The target is a DUF3081 family protein from Bacteroidales. Its site lies mostly on β-strands and mixes charged side chains with aromatic and aliphatic ones.

Target sequence: MIRKFISYIKKQLNNQSYTYTLHENTKYVHSMYVDIDNDTNLGRVTLWDDNSCVMEILNIKTENYLLCERYEFTSFDELIEKFNNFYSILSTQ

Starting antibody Fv: VH: EVQLVQSGAEVKKPGASVKVSCKASGYTFTDYPMHWVRQAPGQGLEWIGGIDLKRGKPFYRRKFQGRVTMTADTSTSTVYMELSSLRSEDTAVYYCAREEGFSFYFDYWGQGTLVTVSS VL: DVQVTQSPSSLSASVGDRVTITCRSSESINPEKARKFLSWYLHKPGKAPQLLIYEASKRASGVPDRFSGSGSGTDFTLTISSLQPEDFATYYCQQALLRKTTFGQGTKVEIK

Predicted complex (target, then binder):
């Protein structure tokens, strides 16, 4: 699941500024996070190998969350649906 | 073996600046954000801010915005915290702490650096 | 900023006692997110803080099993099932948000 998500992110954000970090050993990626920031908002998606994630968007000026949710999912399509909503909120304007 | 070794104690006058260093060893320096936490006499722990070492981007508690600067030198695996316009209230032990990168908890801490601000 | 309040501020206990410390956070938009970002530390004078519990209930490496954490949402608990001489210290909870965090004010555990 995590490796598929990385591939999706690289394809969808290929011209965007983002960074990601993996926690892995030689066999497994245990968890990851991706940071996507713009001039208005700070965004992070954290994804674990138990098919859970946290999606956070913080407005830089107000320090209020625009999104602060934890999801459990059973499919990659479900994860991508949540990510697309995250990215839509992050990218507003 | 993970180690965080901080610079020695400092004595400063009000209005001055202090720069504390934290040298990391035993792990891949840029894989873990570094944080600074202080404890004033008789007080609890107070988070100051941190630095994302992969991006080189600091982030500060709003209380310290404008007075604190966090930087890093990746060639020496060293993080710096500079606090300016010092006041007597800034007298504290300052700790660096490594974030284990997923839940914002600090698994390794430096030994602490006493900064004393007195006239 | 999130506010984090510990209770009690201090307590006196004997070796062998069960000790319970609570932590209440002012910020809880999502209870499971709050649980993921809640940790507990032990701090003794002259020493660096030591991580005890992360993700509300997971023991850090080398931490004895008499330490346990629980809770979700805004209310979290650290329990020491049978207090040992080395456990007299000040305990802090920590709640994190995106790229910011707050410690509780601390709970000092003293020998009776």
């Amino acid at each position: 699941m995590i490796r598929k998500f990385i591939s999706y992110i690289k394809k969808q954000l290929n011209n965007q500024s983002y960074t990601y970090t993996l926690h892995e050993n030689t066999k497994y990626v245990h968890s990851m996070y991706v940071d996507i920031d713009n001039d208005t908002n700070l965004g992070r998606v954290t994804l674990w190998d138990d098919n859970s994630c946290v999606m956070e968007i913080l407005n830089i000026k107000t320090e209020n969350y625009l999104l602060c949710e934890r999801y459990e999912f059973t499919s990659f399509d479900e994860l991508i649906e949540k990510f697309n909503n995250f990215y839509s909120i992050l990218s507003t304007q | 073996e993970v180690q965080l070794v901080q610079s020695g104690a400092e004595v400063k006058k009000p209005g001055a600046s202090v720069k504390v260093s934290c040298k990391a060893s035993g792990y891949t320096f840029t894989d873990y954000p570094m944080h600074w936490v202080r404890q004033a006499p008789g007080q609890g722990l107070e988070w100051i801010g941190g630095i994302d070492l992969k991006r080189g981007k600091p982030f500060y508690r709003r209380k310290f915005q404008g007075r604190v600067t966090m930087t890093a030198d990746t060639s020496t695996s060293t993080v710096y915290m500079e606090l300016s316009s010092l006041r007597s209230e800034d007298t504290a032990v300052y700790y660096c702490a490594r974030e284990e990168g997923f839940s914002f908890y600090f698994d390794y801490w430096g030994q602490g650096t006493l900064v004393t601000v007195s006239s | 900023d999130v506010q984090v309040t510990q209770s009690p501020s201090s307590l006196s206990a004997s070796v062998g006692d069960r000790v319970t410390i609570t932590c209440r956070s002012s910020e809880s938009i999502n209870p499971e997110k709050a649980r993921k970002f809640l940790s507990w530390y032990l701090h003794k004078p002259g020493k660096a803080p030591q991580l005890l519990i992360y993700e509300a209930s997971k023991r850090a490496s080398g931490v004895p099993d008499r330490f346990s954490g629980s809770g979700s949402g805004t209310d979290f608990t650290l329990t020491i099932s049978s207090l040992q001489p080395e456990d007299f210290a000040t305990y802090y909870c920590q709640q994190a948000l995106l790229r910011k965090t707050t410690f509780g004010q601390g709970t000092k555990v003293e020998i009776k």

Every structure and binding verdict here was computed, not measured. H: and L: mark the binder's heavy and light chains, each numbered sequentially, and unprefixed residues belong to the target. Each trial mutated the parent, meaning the best design so far.

## Trial 1

H:E99→T/L:R99→E was flagged for a predicted affinity loss. H:E99 had no stable target contact, but L:R99, in CDR-L3, formed salt bridges with D35 and D37. A glutamate would plausibly repel that acidic pair, although the variant could not be placed reliably enough to show this. The starting design remained the parent.

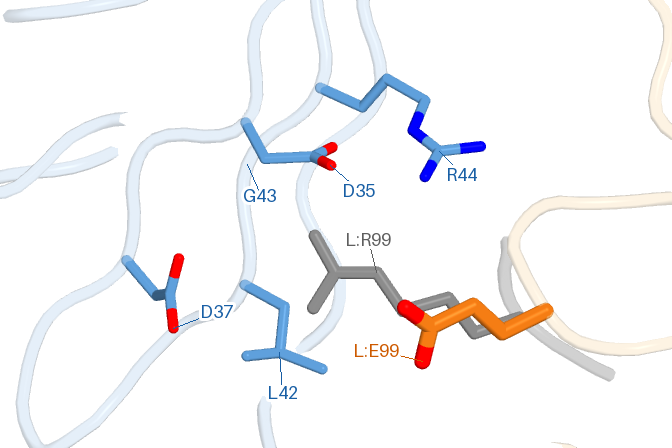
L:R99→E near D35, D37 and R44, with the old side chain gray, the new one orange and target residues blue. These views use one predicted model apiece and draw its polar contacts as dashes; the discussion ignores those that don't recur across predictions.

## Trial 2

When L:K33→V/L:K100→Y was introduced, the predicted verdict for binding was a large improvement. L:K33, in CDR-L1, had rested against V54 and C68 and paired with E56. Valine gave up that salt bridge but extended the packing to E69 and R70, suggesting that a compact nonpolar group suited this patch. L:K100 had only grazed E63, and its replacement found no lasting contact. Neither mutation was tested alone, and both were carried forward.

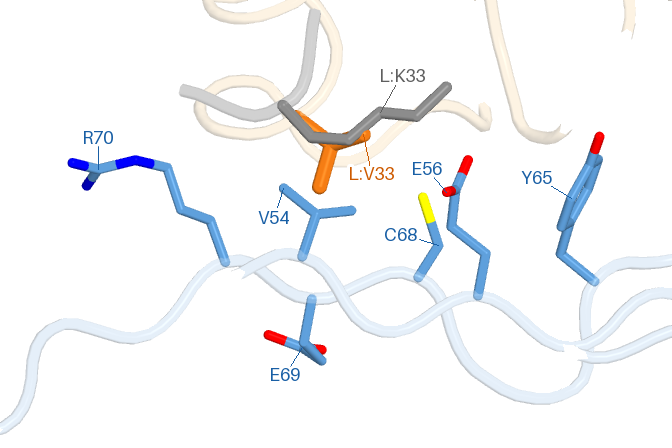
L:K33→V with V54, E56, C68, E69 and R70.

## Trial 3

With H:Y32→F/L:E32→D applied, predicted binding stayed about flat. Either ring at H:32 lay against H23, so the tyrosine hydroxyl seemed dispensable. The shorter acid at L:32 still touched R70 but lost the salt bridge to it. The parent was kept.

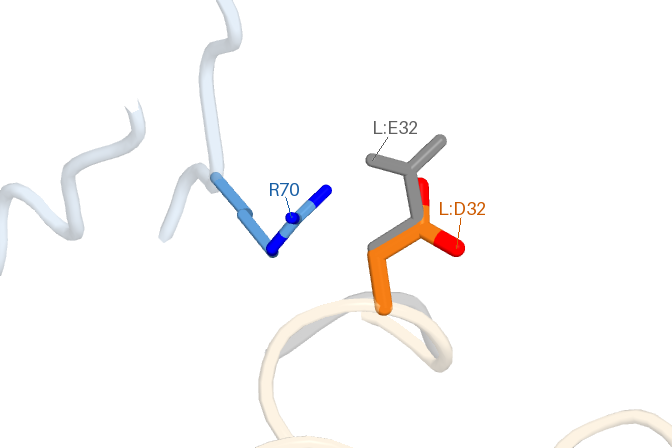
L:E32→D beside R70.

## Trial 4

Variant H:Y32→N/L:F37→I was modelled as a severely compromised binder. H:Y32 had leaned on H23, and L:F37 on W48 and V54. Neither replacement held a contact, and backbone hydrogen bonds from H:D31 to H23 and from H:G101 to S31 and W48 also disappeared. The rings probably supplied reach and flat surface that smaller side chains lacked. Both mutations were dropped.

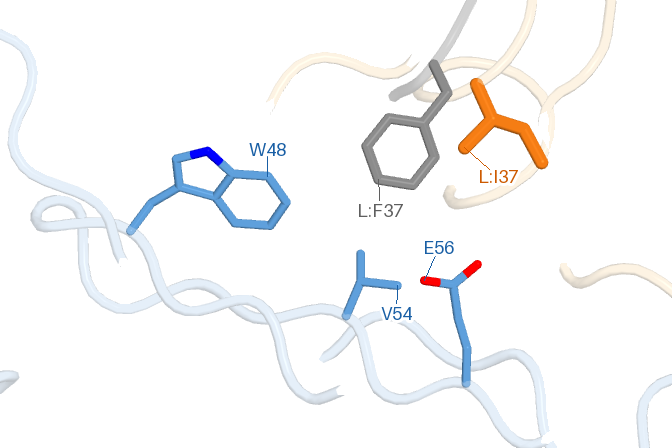
L:F37→I with W48, V54 and E56.

## Trial 5

L:F37→P/L:R99→Q drew a flag for a large predicted affinity loss and was discarded. No reliable complex emerged, so the explanation rests on the parent's contacts. Proline removed the ring that met W48 and V54 and may have distorted CDR-L1, while neutral glutamine could not replace the salt bridges to D35 and D37.

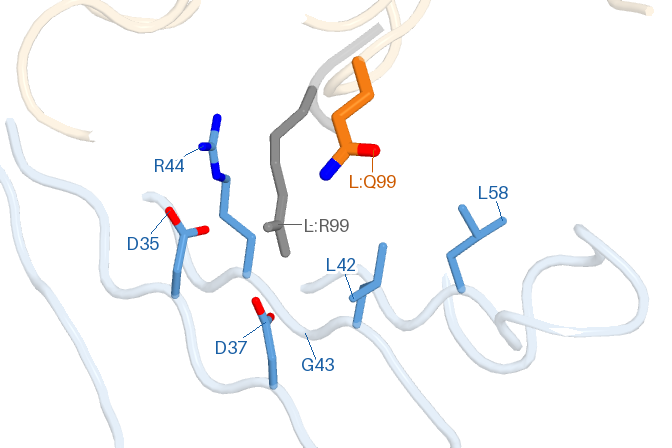
L:R99→Q with D35, D37, G43 and R44.

## Trial 6

For H:R55→K/L:V33→L, the computed verdict was strongly impaired binding. In CDR-H2, lysine kept the arginine's contact with T19 but lost its hydrogen bond to the Y20 backbone. It paired with D35, yet also approached the positive R44. Leucine at L:33 touched the same residues as valine. Repulsion or extra bulk may have mattered, but the contacts did not clearly explain so large a drop. The parent stood.

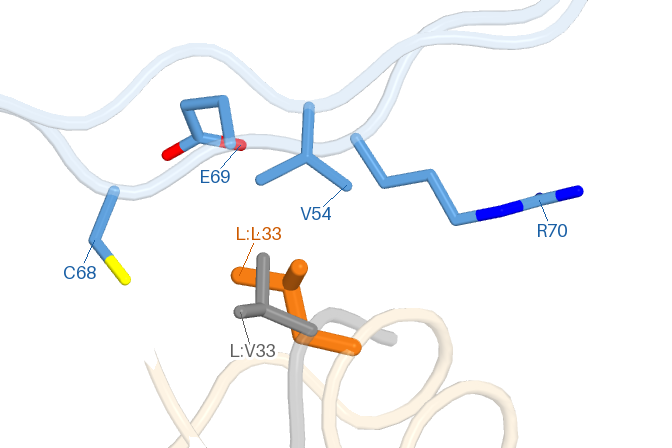
L:V33→L with V54, C68, E69 and R70.

## Trial 7

Once H:Y32→G/L:R99→Y was applied, predicted binding fell sharply. Glycine gave up the packing against H23. Tyrosine at L:99 hydrogen-bonded to D35 and R44, but the salt bridges to D35 and D37 were gone, as were heavy-chain hydrogen bonds to Y20, T21 and H23. The new polar contacts apparently could not cover these combined losses, and the pair was rejected.

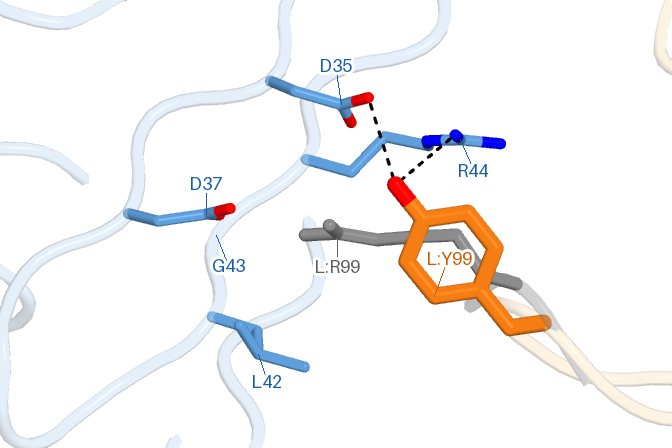
L:R99→Y with D35, D37 and R44.

## Trial 8

Variant H:K54→W/L:V33→F behaved in the prediction as a much weaker binder and was set aside. H:K54 had touched T21, hydrogen-bonded to the L22 backbone and paired with E24, while L:V33 sat against V54, C68, E69 and R70. Large rings may have crowded either spot, but there was no trustworthy pose to confirm it.

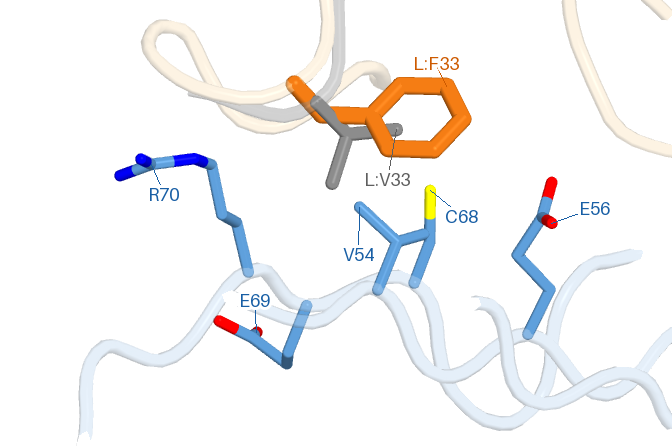
L:V33→F with V54, C68, E69 and R70.

## Trial 9

The flag on H:F102→Q/L:F37→P was a steep loss of predicted affinity. H:F102, in CDR-H3, had spanned T21, L22, H23, S31, M32 and Y33, a broad surface that a flexible, polar glutamine would probably cover poorly. The L:F37 ring went too, and the variant's placement was uncertain, so the two effects could not be separated. Neither mutation was retained.

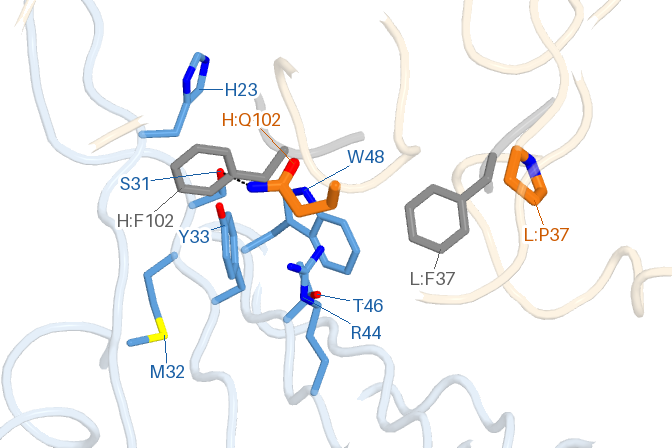
H:F102→Q/L:F37→P with H23, S31, M32, Y33 and W48.

## Trial 10

With L:F37→I/L:L98→D introduced, the predicted verdict was severe impairment, and the parent stayed. L:L98 had packed against R44, E56 and L58, with a backbone hydrogen bond to E56. Aspartate would bring negative charge near that glutamate, while isoleucine again removed the ring beside W48. Both explanations are inferences, since the variant gave no dependable structure.

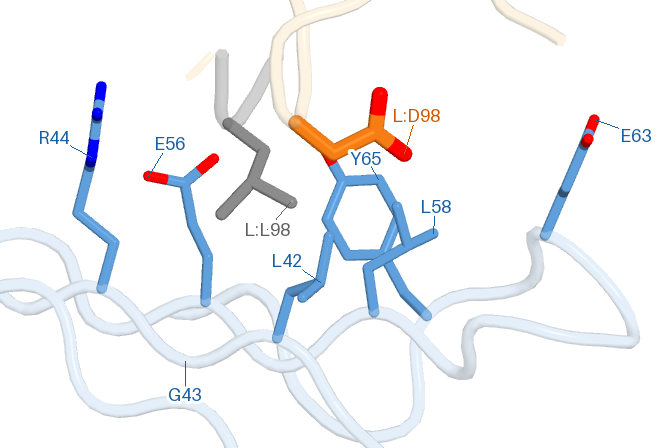
L:L98→D with L42, R44, E56 and L58.

## Trial 11

Applying H:D52→Y/L:L98→Y sent predicted binding far down. At H:52, tyrosine traded hydrogen bonds with T21 and Y33 for packing against Y33 and R44 and a hydrogen bond to R44. At L:98, it reached D37 and L42 but left L58. Neighbours lost contacts with T19, H23 and G43, suggesting that the added bulk shifted the interface. New contacts alone did not make a better design, and the pair was dropped.

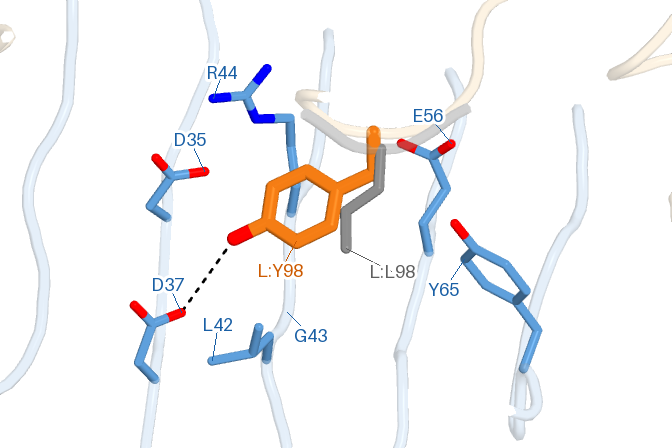
L:L98→Y with D37, L42, R44 and E56.

## Trial 12

Variant H:D31→Y/L:K36→V was predicted to bind about as well as the parent. Tyrosine exchanged a backbone hydrogen bond to H23 for packing against E24 and N25. Valine kept the lysine's contact with W48 and added V54 and R70. Those gains may have been offset by losing the H:K54 bond to L22 and the L:E32 salt bridge to R70. The parent was unchanged.

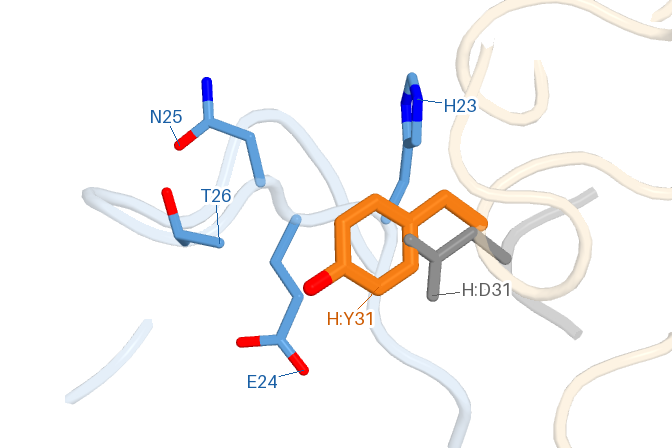
H:D31→Y with H23, E24 and N25.

## Trial 13

H:F104→R/L:L97→G was flagged for a large predicted affinity gain. H:F104 had only brushed R44, whereas arginine formed a salt bridge with E56, the acid once paired with L:K33. That attraction may have outweighed its closeness to R44. Glycine at L:97 surrendered most of the leucine's contact with Y65, perhaps making room or relaxing CDR-L3.

Elsewhere, H:K54 gained hydrogen bonds to Y20 and T21, H:D52 lost its bond to T21, and H:D31 and H:Y32 released H23. The credit belonged to the two mutations jointly, and both entered the new parent.

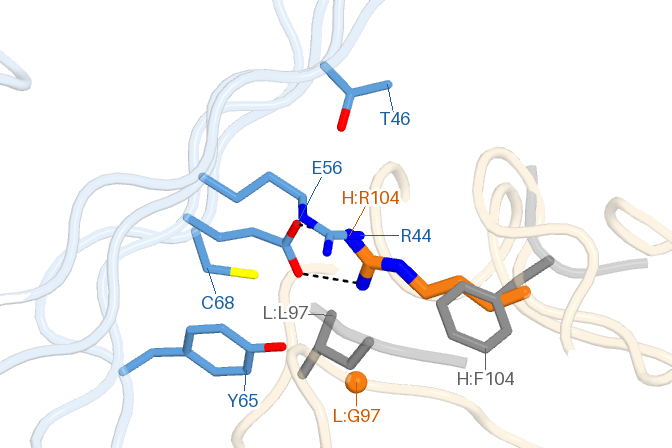
H:F104→R/L:L97→G with R44, E56 and Y65.

## Trial 14

When L:E32→D/L:L98→I was introduced, the computed verdict was essentially no change. Aspartate again lost the R70 salt bridge. Isoleucine preserved the leucine's packing and its backbone hydrogen bond to Y65, and also lay against G43, L58 and Y65. A similarly sized aliphatic group thus seemed acceptable, but the parent was kept.

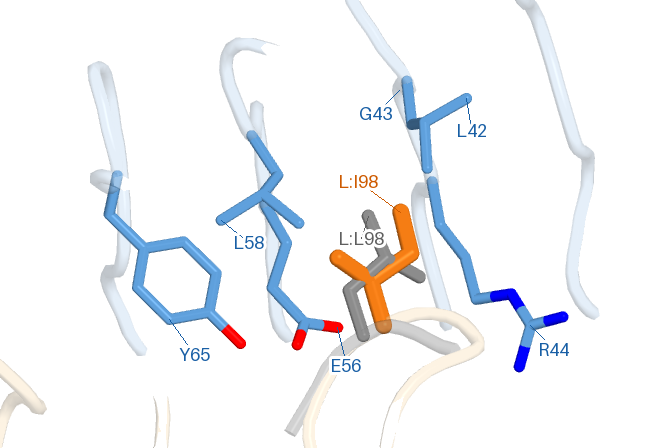
L:L98→I with L42, R44, E56, L58 and Y65.

## Trial 15

With H:K54→L/H:K57→N applied, expected binding held roughly level. Leucine lost the hydrogen bonds to the Y20 backbone and T21 and merely skimmed that strand. Asparagine lost a salt bridge to D37, perhaps cheaply because H:R55 and L:R99 also engaged that acid in the parent. Neither mutation was adopted.

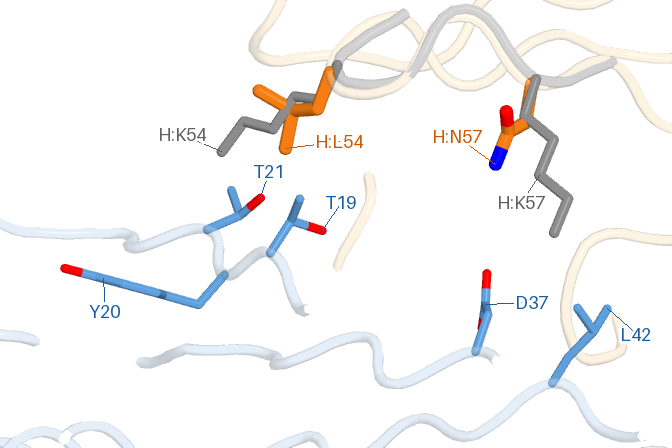
H:K54→L/H:K57→N with T19, Y20, T21 and D37.

## The resulting design

The best design came from trial 13 and carried H:F104→R/L:K33→V/L:L97→G/L:K100→Y. It was predicted to bind far better than the start, with a confidently modelled interface in which L:Y100 now rested against L58.

Final sequence: VH: EVQLVQSGAEVKKPGASVKVSCKASGYTFTDYPMHWVRQAPGQGLEWIGGIDLKRGKPFYRRKFQGRVTMTADTSTSTVYMELSSLRSEDTAVYYCAREEGFSRYFDYWGQGTLVTVSS VL: DVQVTQSPSSLSASVGDRVTITCRSSESINPEVARKFLSWYLHKPGKAPQLLIYEASKRASGVPDRFSGSGSGTDFTLTISSLQPEDFATYYCQQAGLRYTTFGQGTKVEIK

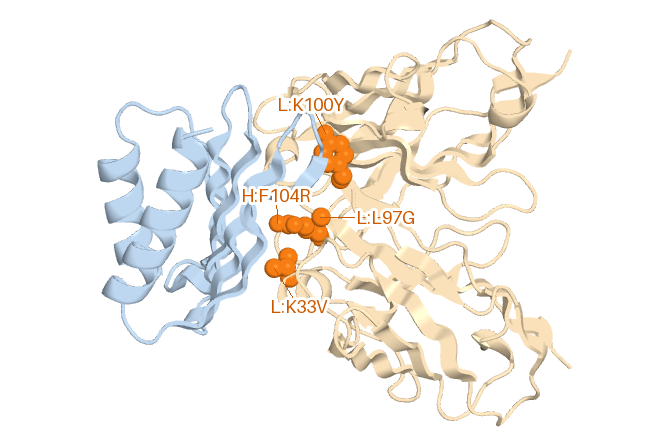
The final complex, with the target pale blue, the binder pale orange and side chains that differ from the start as orange spheres.

## What this target wants

The predictions favored aromatic rings at H:102, over H23 and Y33, and at L:37, near V54 and W48. They preferred a compact valine at L:33 and leucine or isoleucine at L:98. Positive charge suited the target's acids: arginine at L:99 and H:55 by D35 and D37, and arginine at H:104 by E56, together with glycine at L:97. Because mutations always came in pairs, each single-position preference remains an inference.

The changes tried at H:31, H:57, L:32 and L:36 were tolerated, as were phenylalanine at H:32 and leucine at H:54. The predictions disfavored pairs that removed the ring at H:32, H:102 or L:37, replaced L:R99, put an acid at L:98, or added bulk at H:52, H:54, L:33 or L:98.